# Redesigning a minibinder for a bacterial DUF736 protein

The target is a bacterial DUF736 domain-containing protein.

Target sequence: MQRIGSFSRTEDGIFEGKVATLTVQIDVKFIPNPDVEDADSKLPDLLAFSNGAEIGAGWAKQEGGKPVFYTIRLDDPSWAAPLNAALFQNKFRSTRFDLVWSRVPARYADDA

Starting binder sequence: NRPITREDEEAAMALVREGYAALRAGVPDLSDVRERLRRARRRFDNSPNEEVAQAILIAYAMVSLQ

Structure prediction before any mutation:
């Protein structure tokens, strides 16, 4: 697994930072989805933007009504596959949030 | 509410390693290790041992991406 980004969170709940891999270097914002009103919503909790373009979304994993982490999916028509990662607070630097990527095992690619 | 012992920390780190081993092996059902990681994360939420708490959170998030 690999940390591919580091973010700060604004007072309005917007995560701002950079995503960096060998081929991707972009500024990203995760913006709270205003259409999410309750826990029964299937809508993503975060919308992801880079340079004004929507590039993905995030879903909160909650416990006791508090997000523990977000699952993040980023995608672009020029990419061979979506980028899946997790966004969570860095416990050593509590104002920072890490975006961490892990490769999905190949078994899901065989018969999907 | 009971204090976290050194044995609790060692068991939590063993669970973290178990989670990563299951991910690497492509285990088809991660639900048991995911639930155990969820409970460990809640147990360590207020732990002064930030290294163990961080390791649990990361493992739980990674197993949950599957």
């Amino acid at each position: 697994m690999q940390r591919i980004g580091s973010f700060s969170r604004t007072e309005d709940g917007i995560f701002e930072g950079k995503v960096a891999t060998l081929t991707v270097q972009i500024d990203v914002k995760f913006i709270p989805n205003p259409d999410v009103e309750d826990a029964d919503s299937k809508l993503p909790d975060l919308l992801a933007f880079s340079n004004g373009a929507e590039i993905g979304a995030g879903w909160a994993k909650q416990e006791g009504g508090k997000p523990v982490f977000y699952t993040i999916r980023l995608d672009d028509p020029s990419w061979a596959a979506p980028l899946n990662a997790a966004l969570f607070q860095n416990k050593f630097r509590s104002t920072r949030f890490d975006l961490v990527w892990s490769r999905v095992p190949a078994r899901y690619a065989d018969d999907a | 509410n009971r204090p976290i012992t050194r044995e609790d920390e060692e068991a939590a780190m063993a669970l973290v390693r178990e989670g990563y081993a299951a991910l690497r092996a492509g285990v088809p059902d991660l639900s048991d290790v995911r639930e155990r990681l969820r409970r460990a994360r809640r147990r360590f939420d207020n732990s002064p041992n930030e290294e163990v708490a961080q390791a649990i959170l990361i493992a739980y998030a990674m197993v949950s991406l599957q």

Every structure and outcome here was computed, so the verdicts reflect predicted interfaces rather than measured affinities.

## 1. G26S/D45P

In the starting binder, the first incumbent, loop residue G26 made a backbone hydrogen bond to target R107, and D45 in helix 2 grazed target K91. The candidate was predicted to be a large regression. It had no reliable docked structure. Serine may have restricted the loop, or proline disturbed the helix.

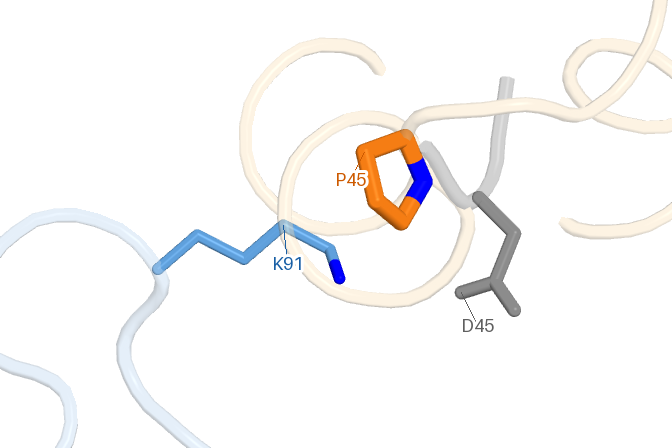
D45P overlaid on the earlier pose near target K91, with the old side chain gray, the new one orange and target residues blue. These views use one predicted model apiece and draw its polar contacts as dashes; the text follows the consensus of the predictions, so the two can differ.

## 2. E50F/L65Q

Both positions lay in binder helix 3, where E50 rested against target F92, and L65 against target T71, A85 and A86. Following these changes, the complex showed greatly impaired predicted binding. No dependable pose emerged. Polar glutamine may have suited leucine's largely nonpolar patch poorly, although the new phenylalanine could also have contributed.

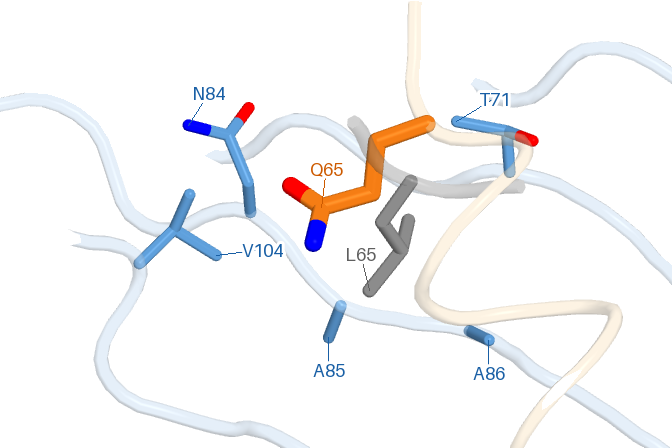
L65Q near target T71, A85 and A86.

## 3. A61L/L65F

Binder A61 sat against target F69, one helical turn from L65 and its contacts with target T71, A85 and A86. With both enlarged, binding was expected to weaken sharply. The binder could not be placed reliably, perhaps because this helix face had little spare room.

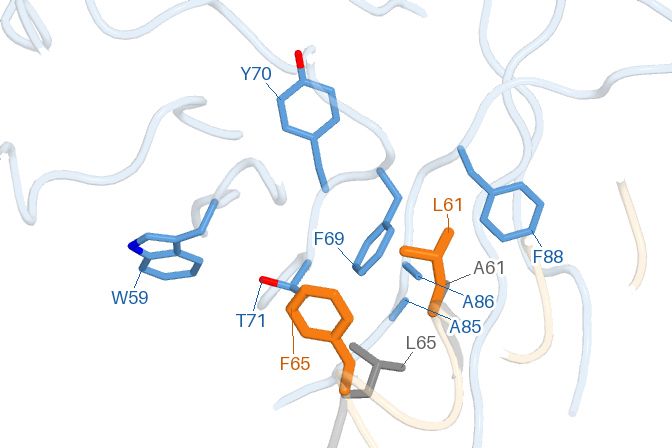
A61L/L65F overlaid on the earlier pose near target F69, T71, A85 and A86.

## 4. P28L/E51D

Binder P28, in a loop, brushed target R107, while E51 in helix 3 leaned on target F92. The changes hurt predicted binding badly. The docking became uncertain. Losing proline may have loosened the loop, and aspartate is shorter than glutamate and less favorable in helices.

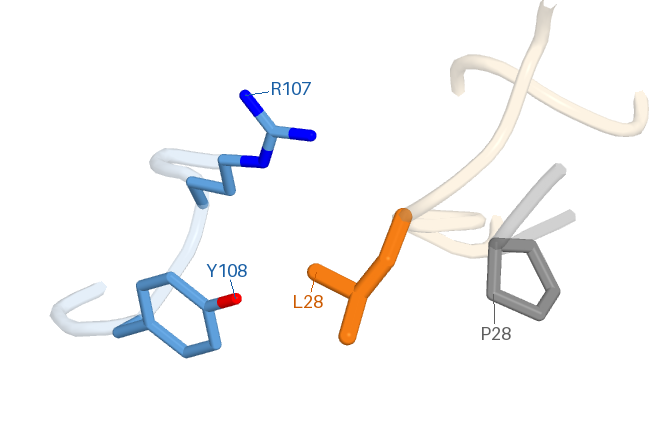
P28L near target R107 and Y108.

## 5. I58Y

Binder I58, in helix 3, lay against target M1 and F88. Tyrosine made predicted binding much weaker. No trustworthy pose was found, so any difficulty fitting the larger ring into this design remained conjecture.

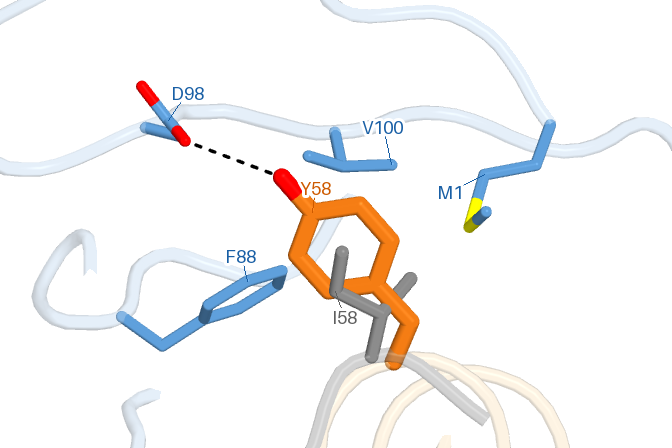
I58Y near target M1, F88, D98 and V100.

## 6. R42D

Binder R42, in helix 2, only skimmed target E63. The candidate came out as a major predicted step down from the incumbent. It lacked a credible pose. Swapping a positive charge for a negative one beside a glutamate plausibly introduced repulsion.

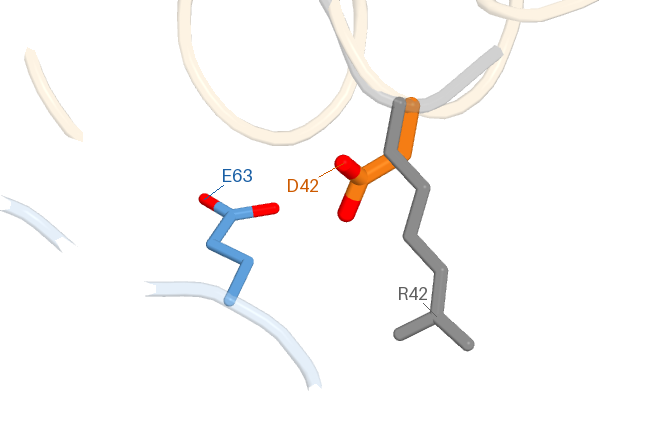
R42D overlaid on the earlier pose near target E63.

## 7. E50L

Binder E50 held its charged side chain against target F92. Following E50L, the complex showed greatly improved predicted binding, and this candidate became the incumbent. L50 kept the F92 contact, and binder L57 gained one with target K91. Leucine probably covered the aromatic ring without the cost of stripping water from a carboxylate.

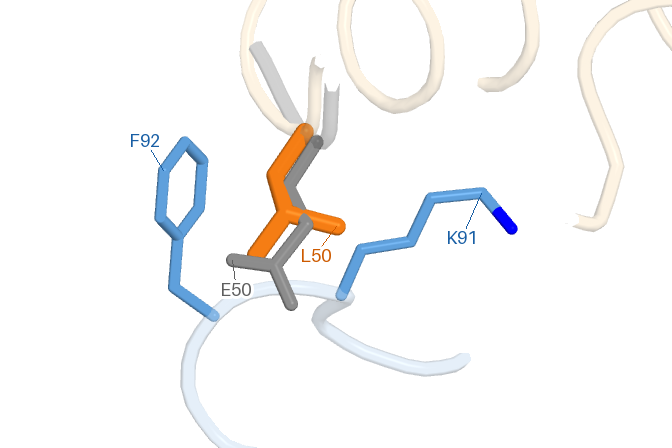
E50L near target K91 and F92.

## 8. Y20D/L50E

Binder Y20, in helix 1, rested on target M1, and L50 on target F92. With these changes introduced, binding was expected to weaken. D20 hardly reached M1. E50 touched target K91 and F92, but binder A53 and L57 lost K91. Both changes put charge against nonpolar groups, and the second undid the preceding gain, so Y20D's share was unclear.

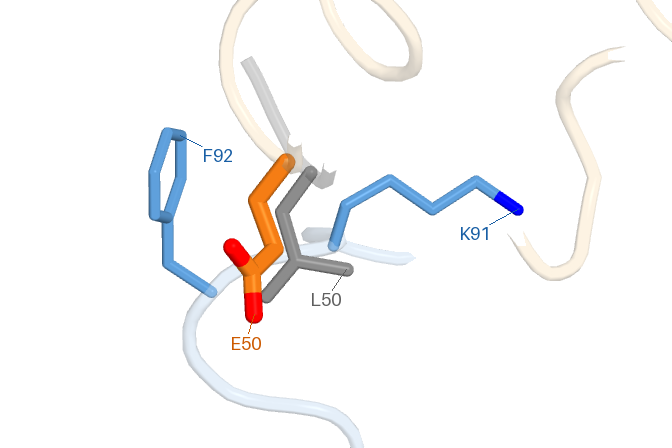
L50E near target K91 and F92.

## 9. L23R/R24V/L57I

Binder L23 and R24, in helix 1, lightly touched target P105, while L57 in helix 3 met target F88 and K91. Together the changes were very damaging to predicted binding. No convincing pose resulted. Isoleucine's branch near the backbone may have fitted poorly, but either helix 1 change could have been responsible.

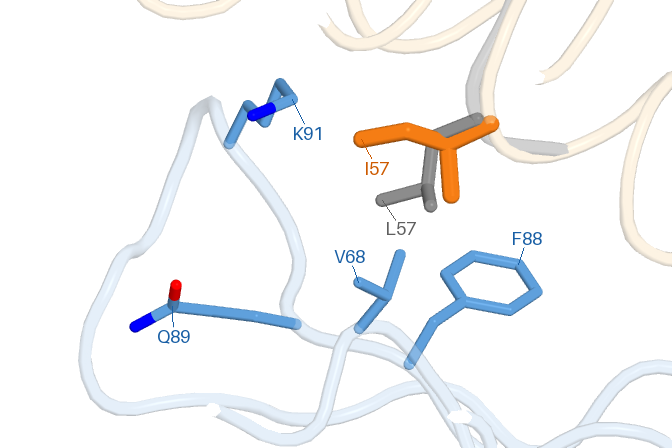
L57I overlaid on the earlier pose near target F88 and K91.

## 10. I58Y

Binder I58 still contacted target M1 and F88, now in a design carrying L50. The change made predicted binding far weaker. Y58 kept both contacts, reached target V100 and hydrogen-bonded to target D98, while binder L57 lost target K91. Accommodating the ring may have shifted the helix, and the added contacts evidently did not compensate.

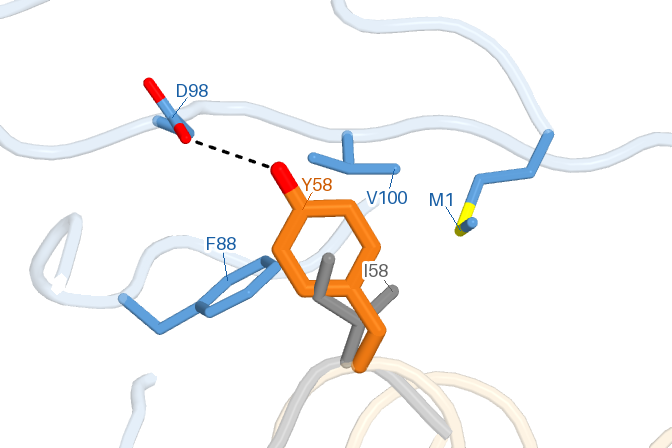
I58Y near target M1, F88, D98 and V100.

## 11. R42K/I56V

Binder R42 lay at the edge of contact with target E63, and I56 in helix 3 had no consistent target partner. The candidate was a predicted improvement and became the incumbent. K42 kept the positive charge but still only grazed E63, and V56 stayed off the interface. Binder R41 lost its salt bridge to E63, and binder Y60 its hydrogen bond there. The contacts did not explain the gain.

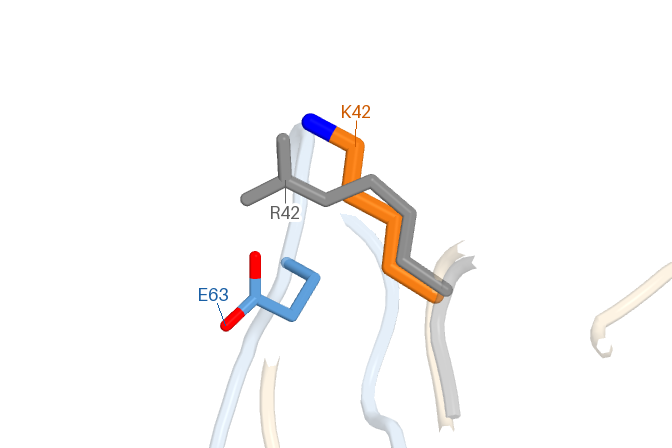
R42K near target E63.

## 12. R6P/I58Y

Binder R6, in helix 1, made no lasting target contact, while I58 lay on target M1 and F88. Following both changes, predicted binding was severely impaired. P6 remained away from the target. Y58 contacted F88 and target V100 but not M1, and binder A61 gained F88. Proline may have strained the helix, though tyrosine had already fared badly alone.

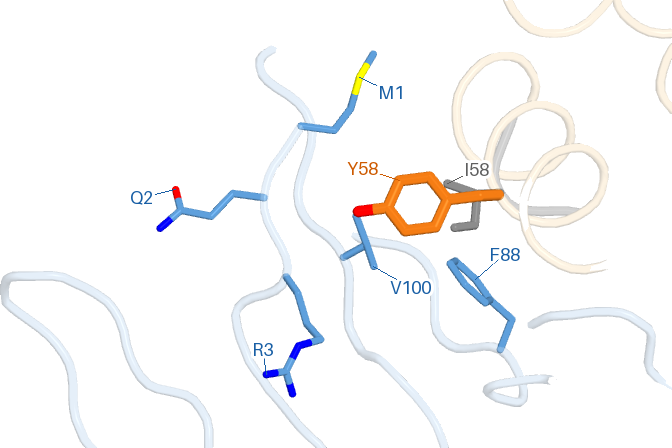
I58Y near target M1, F88 and V100.

## 13. L23I/R41N/I58Y

Binder L23 brushed target P105, R41 in helix 2 leaned on target V68, and I58 touched target M1 and F88. With all three replaced, binding was expected to improve, and the candidate became the incumbent.

I23 grazed M1, N41 scarcely reached V68, and Y58 lay against F88 and target V100. Binder Q54 gained a hydrogen bond to the backbone of target Q89, while binder Y60 and A61 picked up V68 and F88, respectively. The accompanying changes may have let helix 3 settle in a way that tolerated tyrosine, but no single change could be credited.

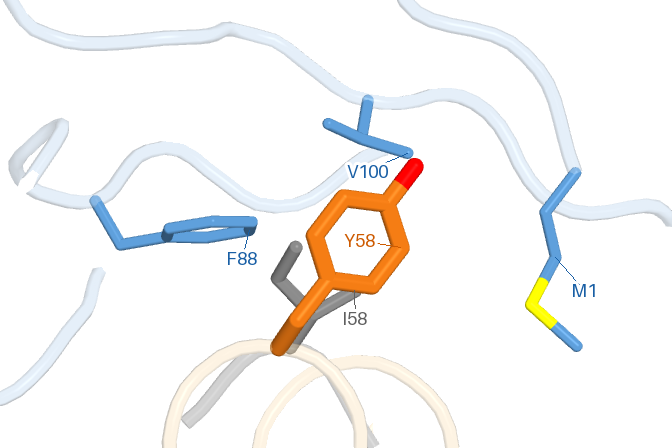
I58Y near target M1, F88 and V100.

## 14. A61L/L65V

Binder A61 now touched target F69 and F88, and L65 still covered target T71, A85 and A86. The changes hurt predicted binding greatly. No secure pose was obtained. As in candidate 3, leucine at 61 may have crowded the target's rings, and the shorter valine may also have left a gap.

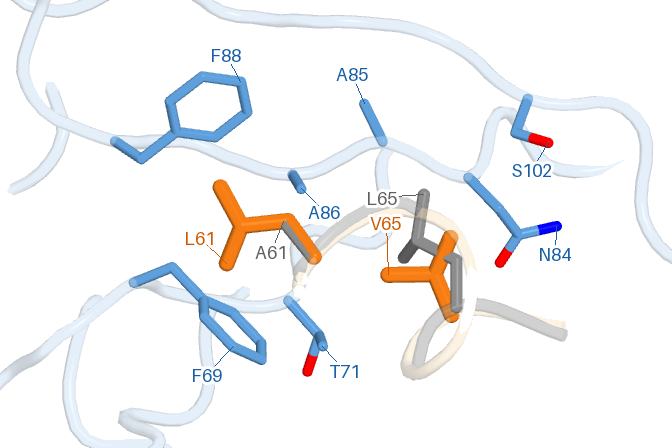
A61L/L65V overlaid on the earlier pose near target F69, T71, A85, A86 and F88.

## 15. N41F

Binder N41 had only slight contact with target V68. Phenylalanine made predicted binding much weaker. F41 settled against V68, and binder R38 and Y60 gained contacts with target E63. However, binder K42 lost the salt bridge it had by then formed with E63, and binder Q54 lost its hydrogen bond to target Q89. The rigid ring probably bought local packing at the expense of the wider fit.

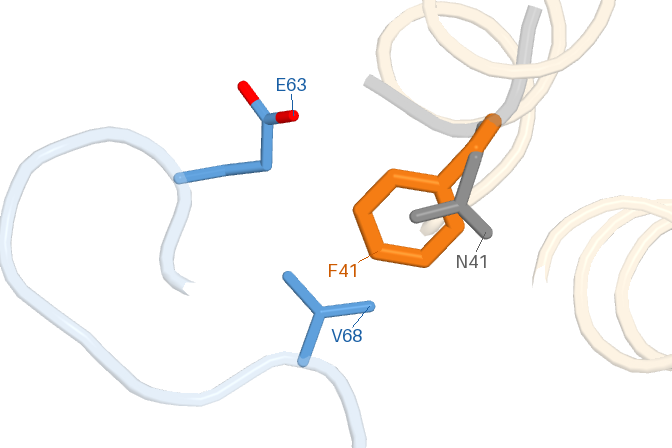
N41F near target E63 and V68.

## 16. Y58Q

Binder Y58 rested against target F88 and V100. The candidate showed essentially no predicted change from the incumbent, which was retained. Q58 touched F88 but not V100, and binder M62 gained target A86. This suggested that the aromatic ring was dispensable here.

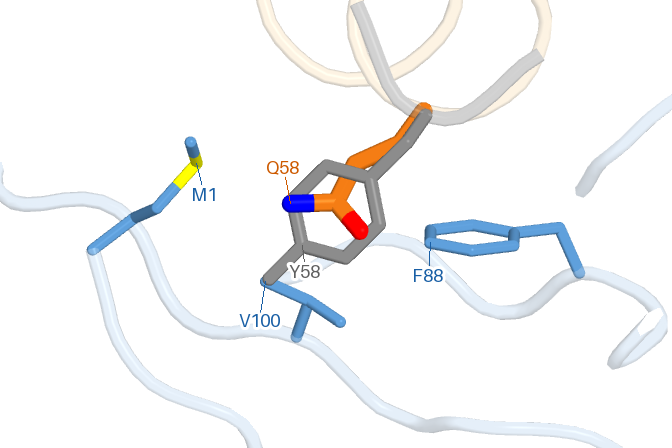
Y58Q near target M1, F88 and V100.

## The final design

Candidate 13 was the best overall, carrying L23I/R41N/R42K/E50L/I56V/I58Y. Its interface was modelled with confidence, and its predicted binding was far better than the starting design's.

Final binder sequence: NRPITREDEEAAMALVREGYAAIRAGVPDLSDVRERLRRANKRFDNSPNLEVAQAVLYAYAMVSLQ

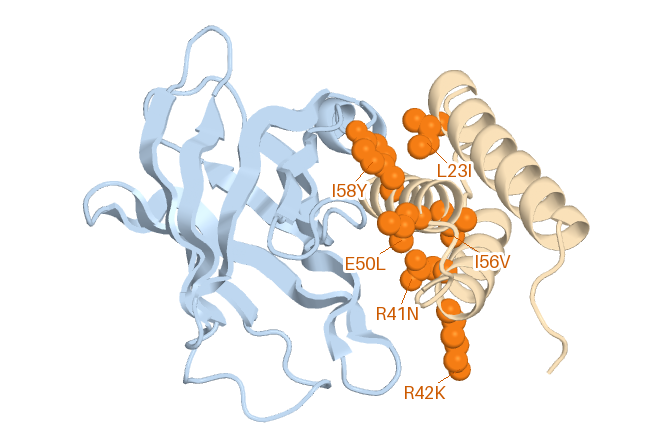
The final complex, with the target pale blue, the binder pale orange and side chains differing from the start as orange spheres.

## What this target wants

The predictions favored a closely fitting, largely nonpolar face on binder helix 3. The clearest preference was leucine over glutamate at 50, against target K91 and F92. Binder L57 and A61 met target F88, and Y60, A61 and S64 met target F69. Binder L65 covered target T71, A85 and A86, while M62 and Y20 shared target M1. Keeping 61 small and leucines at 57 and 65 looked prudent, although these were only changed in combinations.

Polar contacts bordered that face. Binder Q54 hydrogen-bonded to the backbone of target Q89 and K91, D45 paired with K91, and Q66 bonded to target S102. Binder R38 and K42 formed salt bridges with target E63, where positive charge was favored.

The predictions argued against aspartate at binder position 42, phenylalanine at 41 and, less directly, prolines within helices. Position 58 depended on context: tyrosine fared badly until accompanied by L23I/R41N, and glutamine then served about as well.